Interviewer: The target is the transcriptional regulator MntR: MDRLGQSLEDYLEAIYLISKERKVVRITEIADRLGVKKPSVVAAVKKLKDLGLVEQERYGYIELTDEGKVVAHEIYSRHLTLFRFFRDVLGVDARVANQDACMMEHYLSEETLTKLKRFVERLLEGGE

The starting nanobody, numbered sequentially along its chain: EVQLVESGGGQVETGGSLRLSCQASGSIFDIYLMAWFRQRPGKEREFVATILSGNGITTYGSSVKGRFTISRDNAKSTVYLQMNSLKPEDTAVYYCYALSPGGESWGQGTQVTVSS

Structure prediction before any mutation:
Amino acid sequence: MDRLGQSLEDYLEAIYLISKERKVVRITEIADRLGVKKPSVVAAVKKLKDLGLVEQERYGYIELTDEGKVVAHEIYSRHLTLFRFFRDVLGVDARVANQDACMMEHYLSEETLTKLKRFVERLLEGGE
Amino acid sequence: EVQLVESGGGQVETGGSLRLSCQASGSIFDIYLMAWFRQRPGKEREFVATILSGNGITTYGSSVKGRFTISRDNAKSTVYLQMNSLKPEDTAVYYCYALSPGGESWGQGTQVTVSS
Repeated sequence: MDRLGQSLEDYLEAIYLISKERKVVRITEIADRLGVKKPSVVAAVKKLKDLGLVEQERYGYIELTDEGKVVAHEIYSRHLTLFRFFRDVLGVDARVANQDACMMEHYLSEETLTKLKRFVERLLEGGE
Repeated sequence: EVQLVESGGGQVETGGSLRLSCQASGSIFDIYLMAWFRQRPGKEREFVATILSGNGITTYGSSVKGRFTISRDNAKSTVYLQMNSLKPEDTAVYYCYALSPGGESWGQGTQVTVSS
């Protein structure tokens, strides 16, 4: 797993995805998913709490706030658009497409992603 | 990669007002949220206010709620902190913060000093 440093967005996105799969989100699950150490996760969660994006339950479980869900959805939407383009339009292997989407999603403007999303939708809907 | 430039700090008497500004490089639509933090003498950096870039929803720290207002001017890629009813305990270095696809960014900090 190639790590250039784990962005705060990656933590928020991981929390979002785990919360769709499981009832509760734990520090260990975030650490495992991102390939990082637990102290790094603890530090990131503290920052997310300070920003009002997550809450931490009495027993340490993590929940997204409504604000956190909005931001996490925006981040995930950028990833998903790129992933579908790489995998479904260009035919890139799913593992590589996911890695490339993660690497690139932070740099594209909203205008570019919006137009890319429309392009992908036209191709996949119209190609049948 | 977002560059943040703060301004508006200074000295003011108790009960007074100041307005901080933070200009971000690029479009505010390429930023998820902007926030203000502060570091009071001898204390850890603490949260002051957040504004989401998309929908403009704001969140405030309990010690400033009702006295401080965070706002934005999207055309100028600028976020403001209007600080009213200032108290000596508001004396701190105030830092602008942004979370963007490129990661976290911090401003250089601007000193606010509230005299008795």

Designer: Every structure and effect here is computed by prediction rather than measured.

Interviewer: Assume Y32A is introduced. Is binding predicted to drop?

Designer: Yes, sharply. In the binder's CDR1, Y32 lies against target residues E9, V71, E74, I75 and R78. With alanine, no reliable complex emerges, probably because a methyl group cannot replace a ring that spans so much surface.

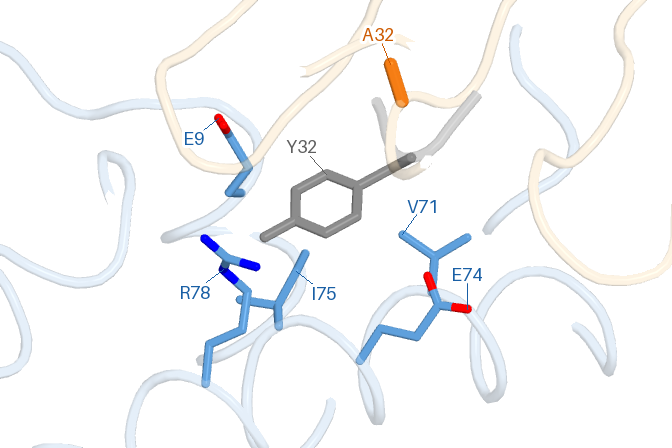
Y32A overlaid on the earlier pose near target E9, V71, E74, I75 and R78, with the old side chain gray, the new one orange and target residues blue. Dashes in these pictures mark polar contacts in a single prediction; the description keeps to bonds found in a majority of the models.

Interviewer: Y32E would impair recognition of the target. True?

Designer: True, the predicted loss is large, and the binder's placement is again uncertain. Glutamate likely suits neither the target's hydrophobic V71 and I75 nor its acidic E9 and E74. The starting design remains the running best.

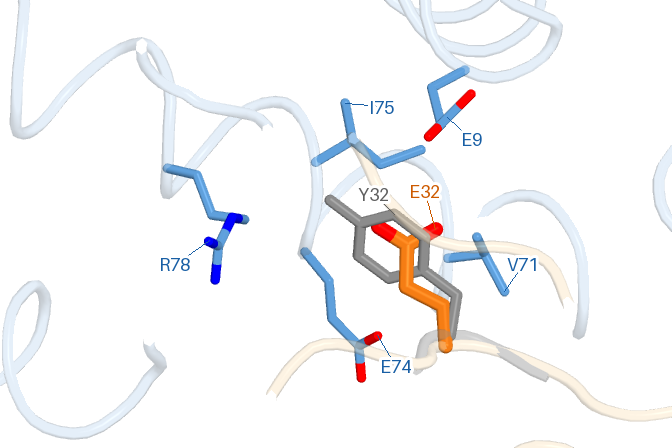
Y32E overlaid on the earlier pose near target E9, V71, E74, I75 and R78.

Interviewer: After L99F, how well does this binder bind?

Designer: Better than before, by prediction, so it becomes the running best. In CDR3, leucine touches target L8 and E9; phenylalanine keeps both and reaches L53. Binder Y32 and the backbone of G102 also gain hydrogen bonds to E9. The ring seems to fill this largely hydrophobic patch more fully.

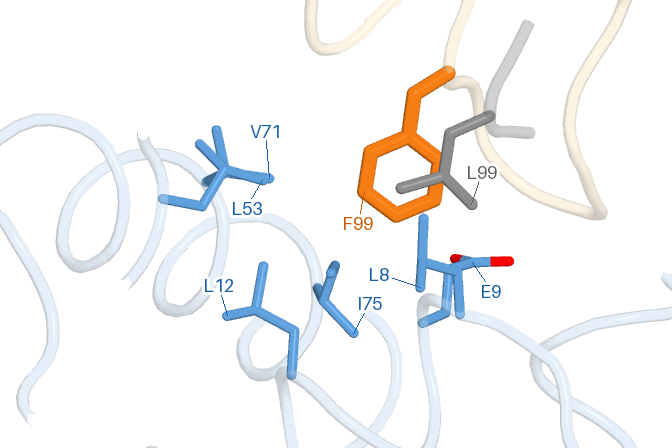
L99F among target L8, E9, L12, L53, V71 and I75.

Interviewer: Tell me plainly whether F99E helps or harms binding.

Designer: It is predicted to harm it badly, leaving no dependable pose. The mutation presumably gives up the ring's packing against target L8 and L53 while putting a negative charge beside E9. F99 stays.

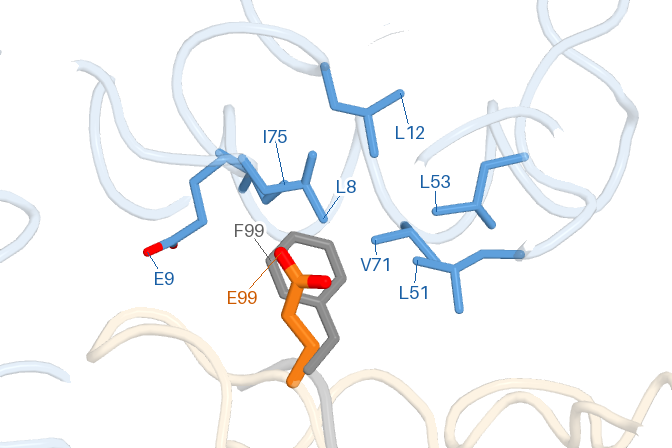
F99E overlaid on the earlier pose near target L8, E9, L12 and L53.

Interviewer: Would you classify binding with E104A as increased, decreased or unchanged?

Designer: Greatly decreased, in the prediction. E104, in the binder's CDR3, rests against target L8 and forms a salt bridge with K47. Alanine has neither the reach nor the charge, which may be why the complex becomes uncertain.

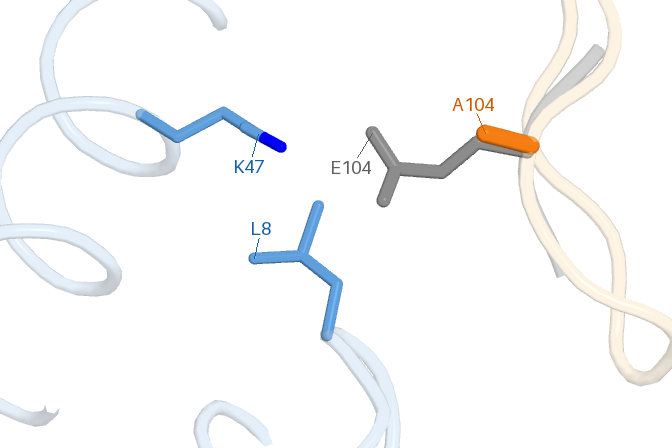
E104A overlaid on the earlier pose beside target L8 and K47.

Interviewer: Rate A35P as positive, negative or null for affinity.

Designer: Strongly negative, most likely, with no convincing complex predicted. A35, at the end of the binder's CDR1, only grazes target L51, so contacts explain little. Proline lacks a backbone NH and may distort the nanobody's strand here.

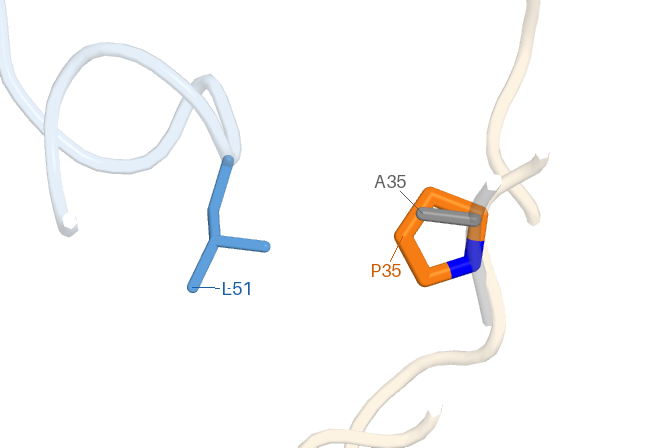
A35P beside target L51.

Interviewer: Suppose L52E is introduced. Is binding predicted to drop?

Designer: Yes, steeply. L52, in the binder's CDR2, leans on target E67 and V70, whereas the variant cannot be placed reliably. I suspect glutamate both repels E67 and sacrifices hydrophobic contact.

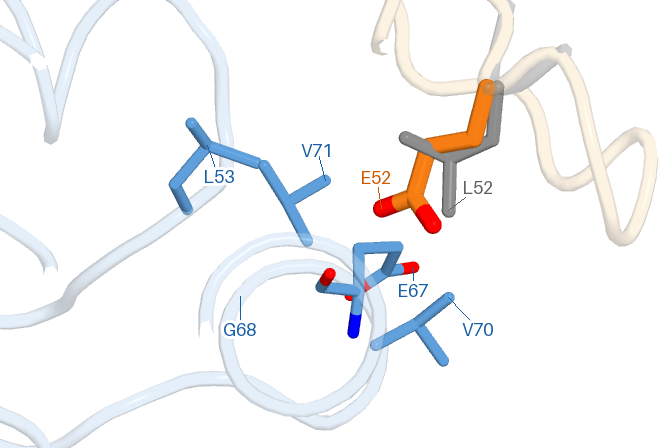
L52E overlaid on the earlier pose near target L53, E67, V70 and V71.

Interviewer: Y97I would impair recognition. True?

Designer: True, and severely, according to the prediction. Y97, at the base of the binder's CDR3, sits against target L51. Isoleucine yields no trustworthy pose, so being hydrophobic is apparently not enough here.

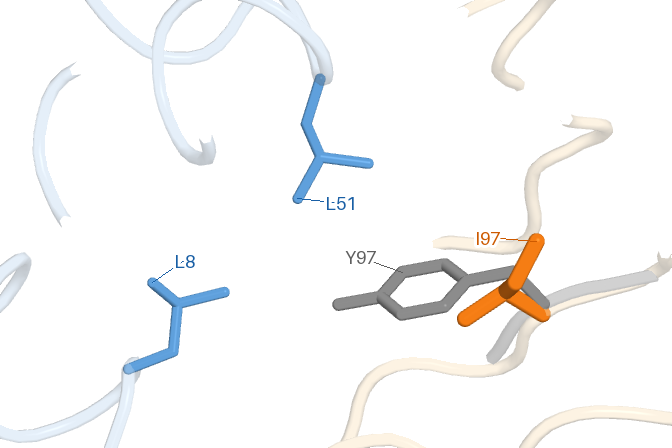
Y97I overlaid on the earlier pose near target L8 and L51.

Interviewer: And after Y97F, how well does it bind?

Designer: Probably far less well than the running best; the predicted pose is uncertain even with the ring retained. Both replacements lack tyrosine's hydroxyl, suggesting that it matters. Yet Y97 shows no hydrogen bond to the target, so its contact with L51 doesn't explain this. Y97 stays.

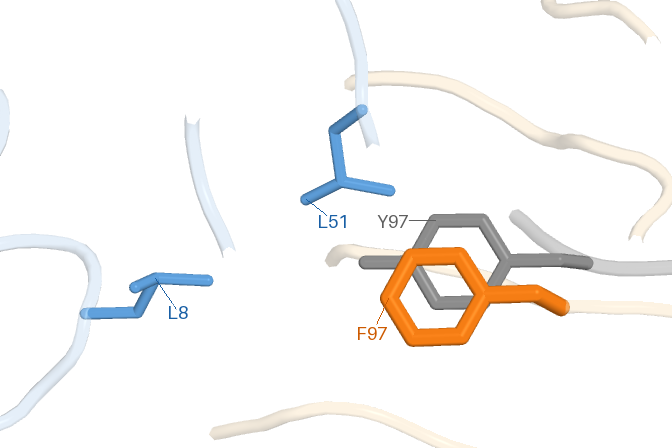
Y97F near target L8 and L51.

Interviewer: Do T50Y and P101W together help or harm binding?

Designer: They are predicted to harm it greatly. In the running best, T50 in CDR2 hydrogen-bonds to the backbone of target L51, and P101 in CDR3 touches target R78. With both replaced, no credible pose remains. Either bulky ring might crowd the interface, or losing proline might loosen the loop, but I can't assign the loss to one mutation.

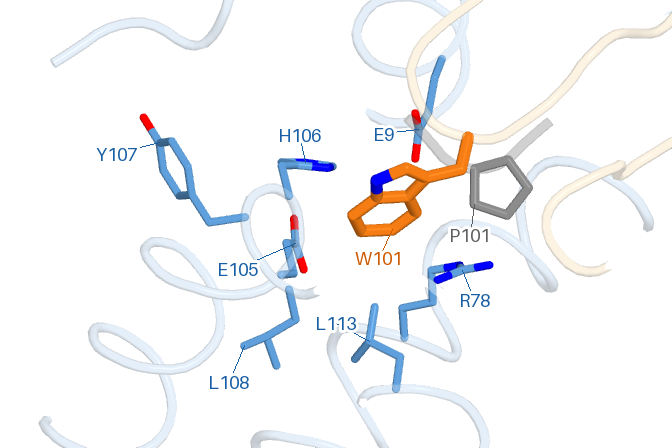
P101W near target E9, R78, H106 and Y107.

Interviewer: Classify the effect of E104L on binding: increased, decreased or unchanged?

Designer: Predicted binding is much decreased, with no reliable placement. Leucine could in principle still pack against target L8, but it cannot pair with K47. Taken with alanine, this points to the salt bridge as glutamate's key contribution.

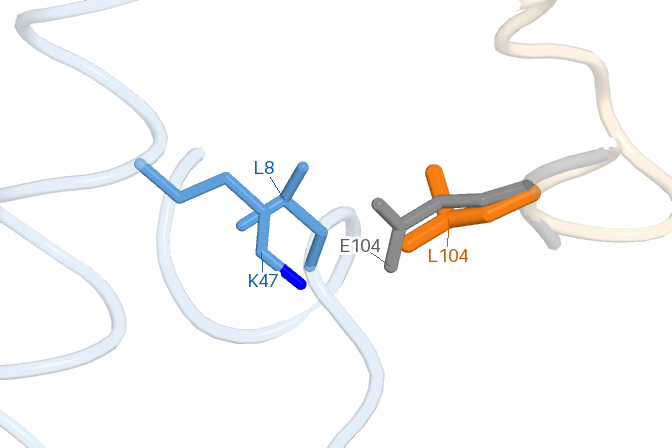
E104L overlaid on the earlier pose beside target L8 and K47.

Interviewer: Is L52Y positive, negative or null for affinity?

Designer: Positive, the prediction says, and it joins F99 in the running best. Tyrosine keeps contact with target E67 and trades V70 for V71. Binder L33 and T50 now pack against target L51, while Y32 loses target E74 and P101 loses target R78. An uncharged ring may suit this partly acidic, partly hydrophobic surface and let the binder settle a little differently.

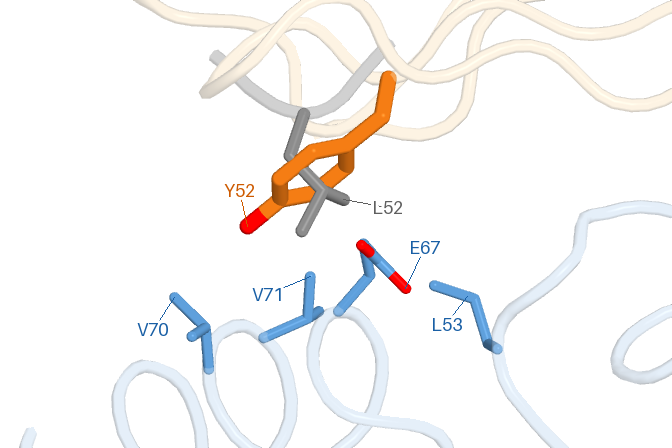
L52Y among target L53, E67, V70 and V71.

Interviewer: Assume F99Y comes next. Is binding predicted to drop?

Designer: Yes, by a wide margin, and the pose becomes uncertain. F99 nestles against target L8, E9 and L53, and tyrosine adds only a hydroxyl. My inference is that this polar tip is costly to bury among hydrophobic side chains. F99 is kept.

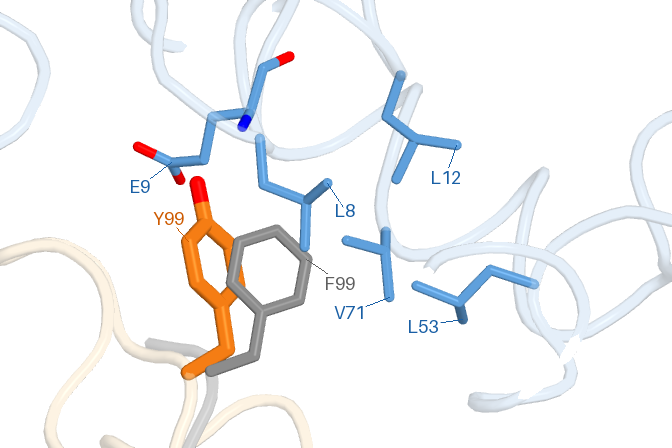
F99Y overlaid on the earlier pose near target L8, E9, L12, L53 and V71.

Interviewer: I57R with S100A would impair recognition. True?

Designer: Not true; recognition is predicted to improve, and both enter the running best. In CDR2, I57 only brushes target E67, whereas arginine packs against it and forms a salt bridge. In CDR3, residue 100 makes only marginal contact with target E9 before and after. The charge pair is a plausible explanation, but neither mutation appears alone, so the credit stays with the two together.

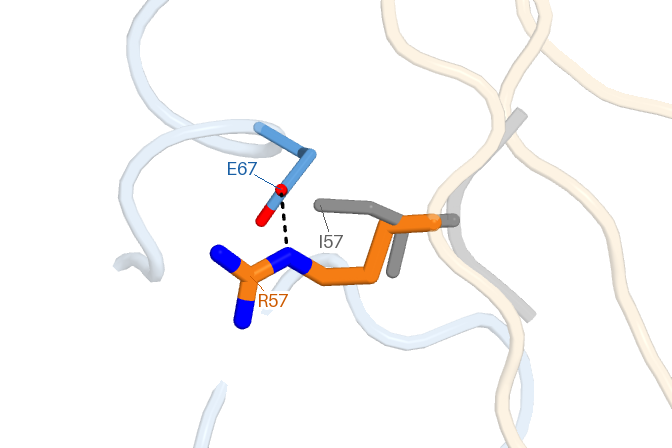
I57R beside target E67.

Interviewer: After F99W, how well does the binder bind?

Designer: Less well than the running best, by prediction, though the drop is milder than with glutamate or tyrosine. Tryptophan keeps target L8, E9 and L53 and adds L12, L48, V71 and I75. Meanwhile, binder Y52 exchanges target V71 for L53 and gains hydrogen bonds to the backbones of L51 and G52. Binder T59 loses its hydrogen bond to the backbone of target D50. The larger ring may shift the binder into a poorer fit despite touching more residues. F99 stays.

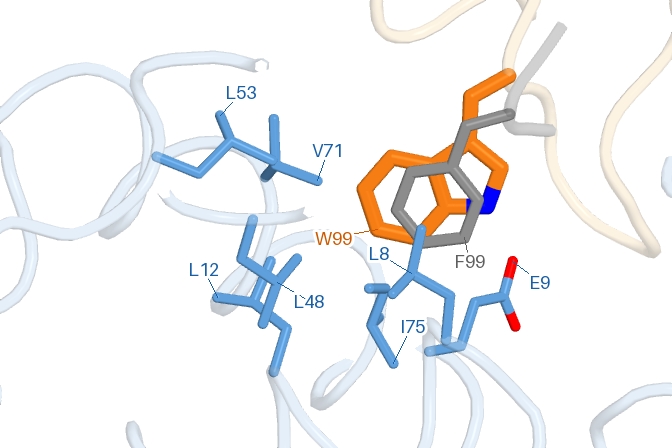
F99W among target L8, E9, L12, L48, L53, V71 and I75.

Interviewer: Which design comes out best overall?

Designer: The one carrying L52Y, I57R, L99F and S100A, which has a confidently modelled interface and is predicted to bind far better than the start: EVQLVESGGGQVETGGSLRLSCQASGSIFDIYLMAWFRQRPGKEREFVATIYSGNGRTTYGSSVKGRFTISRDNAKSTVYLQMNSLKPEDTAVYYCYAFAPGGESWGQGTQVTVSS

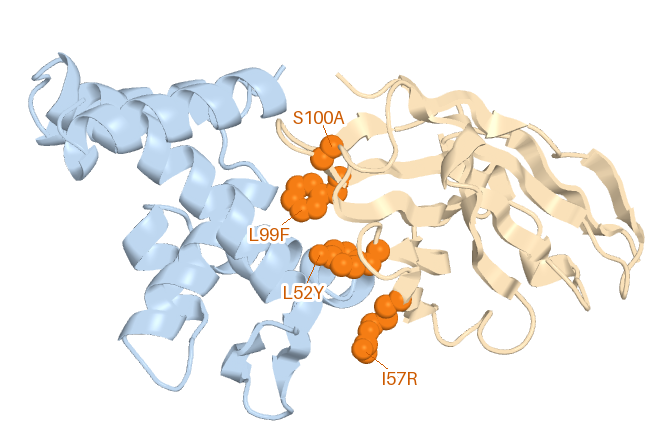
The final complex, with the target pale blue, the binder pale orange and side chains that differ from the start as orange spheres.

Interviewer: What does this target want from a binder?

Designer: The predictions favor aromatic side chains on its hydrophobic surface, with complementary charges alongside. Binder Y32 covers target V71 and I75 and hydrogen-bonds to E9. Position 99 does best with phenylalanine against target L8, E9 and L53. Tyrosine is preferred at 97, against target L51, and at 52, against target E67 and V71. Binder L33, F37 and T50 also surround target L51.

For polar contacts, they favor binder E104 opposite target K47. The best design also offers R57 and N55 to target E67, and hydrogen-bonds through T59 to the backbone of target D50.

They disfavor glutamate at binder positions 32, 52 and 99, all near acidic target residues, as well as alanine at 32, proline at 35, and T50Y combined with P101W. Also avoid removing the charge at 104 or the hydroxyl at 97, and don't extend the ring at 99, where phenylalanine appears to have the best balance of size and hydrophobicity.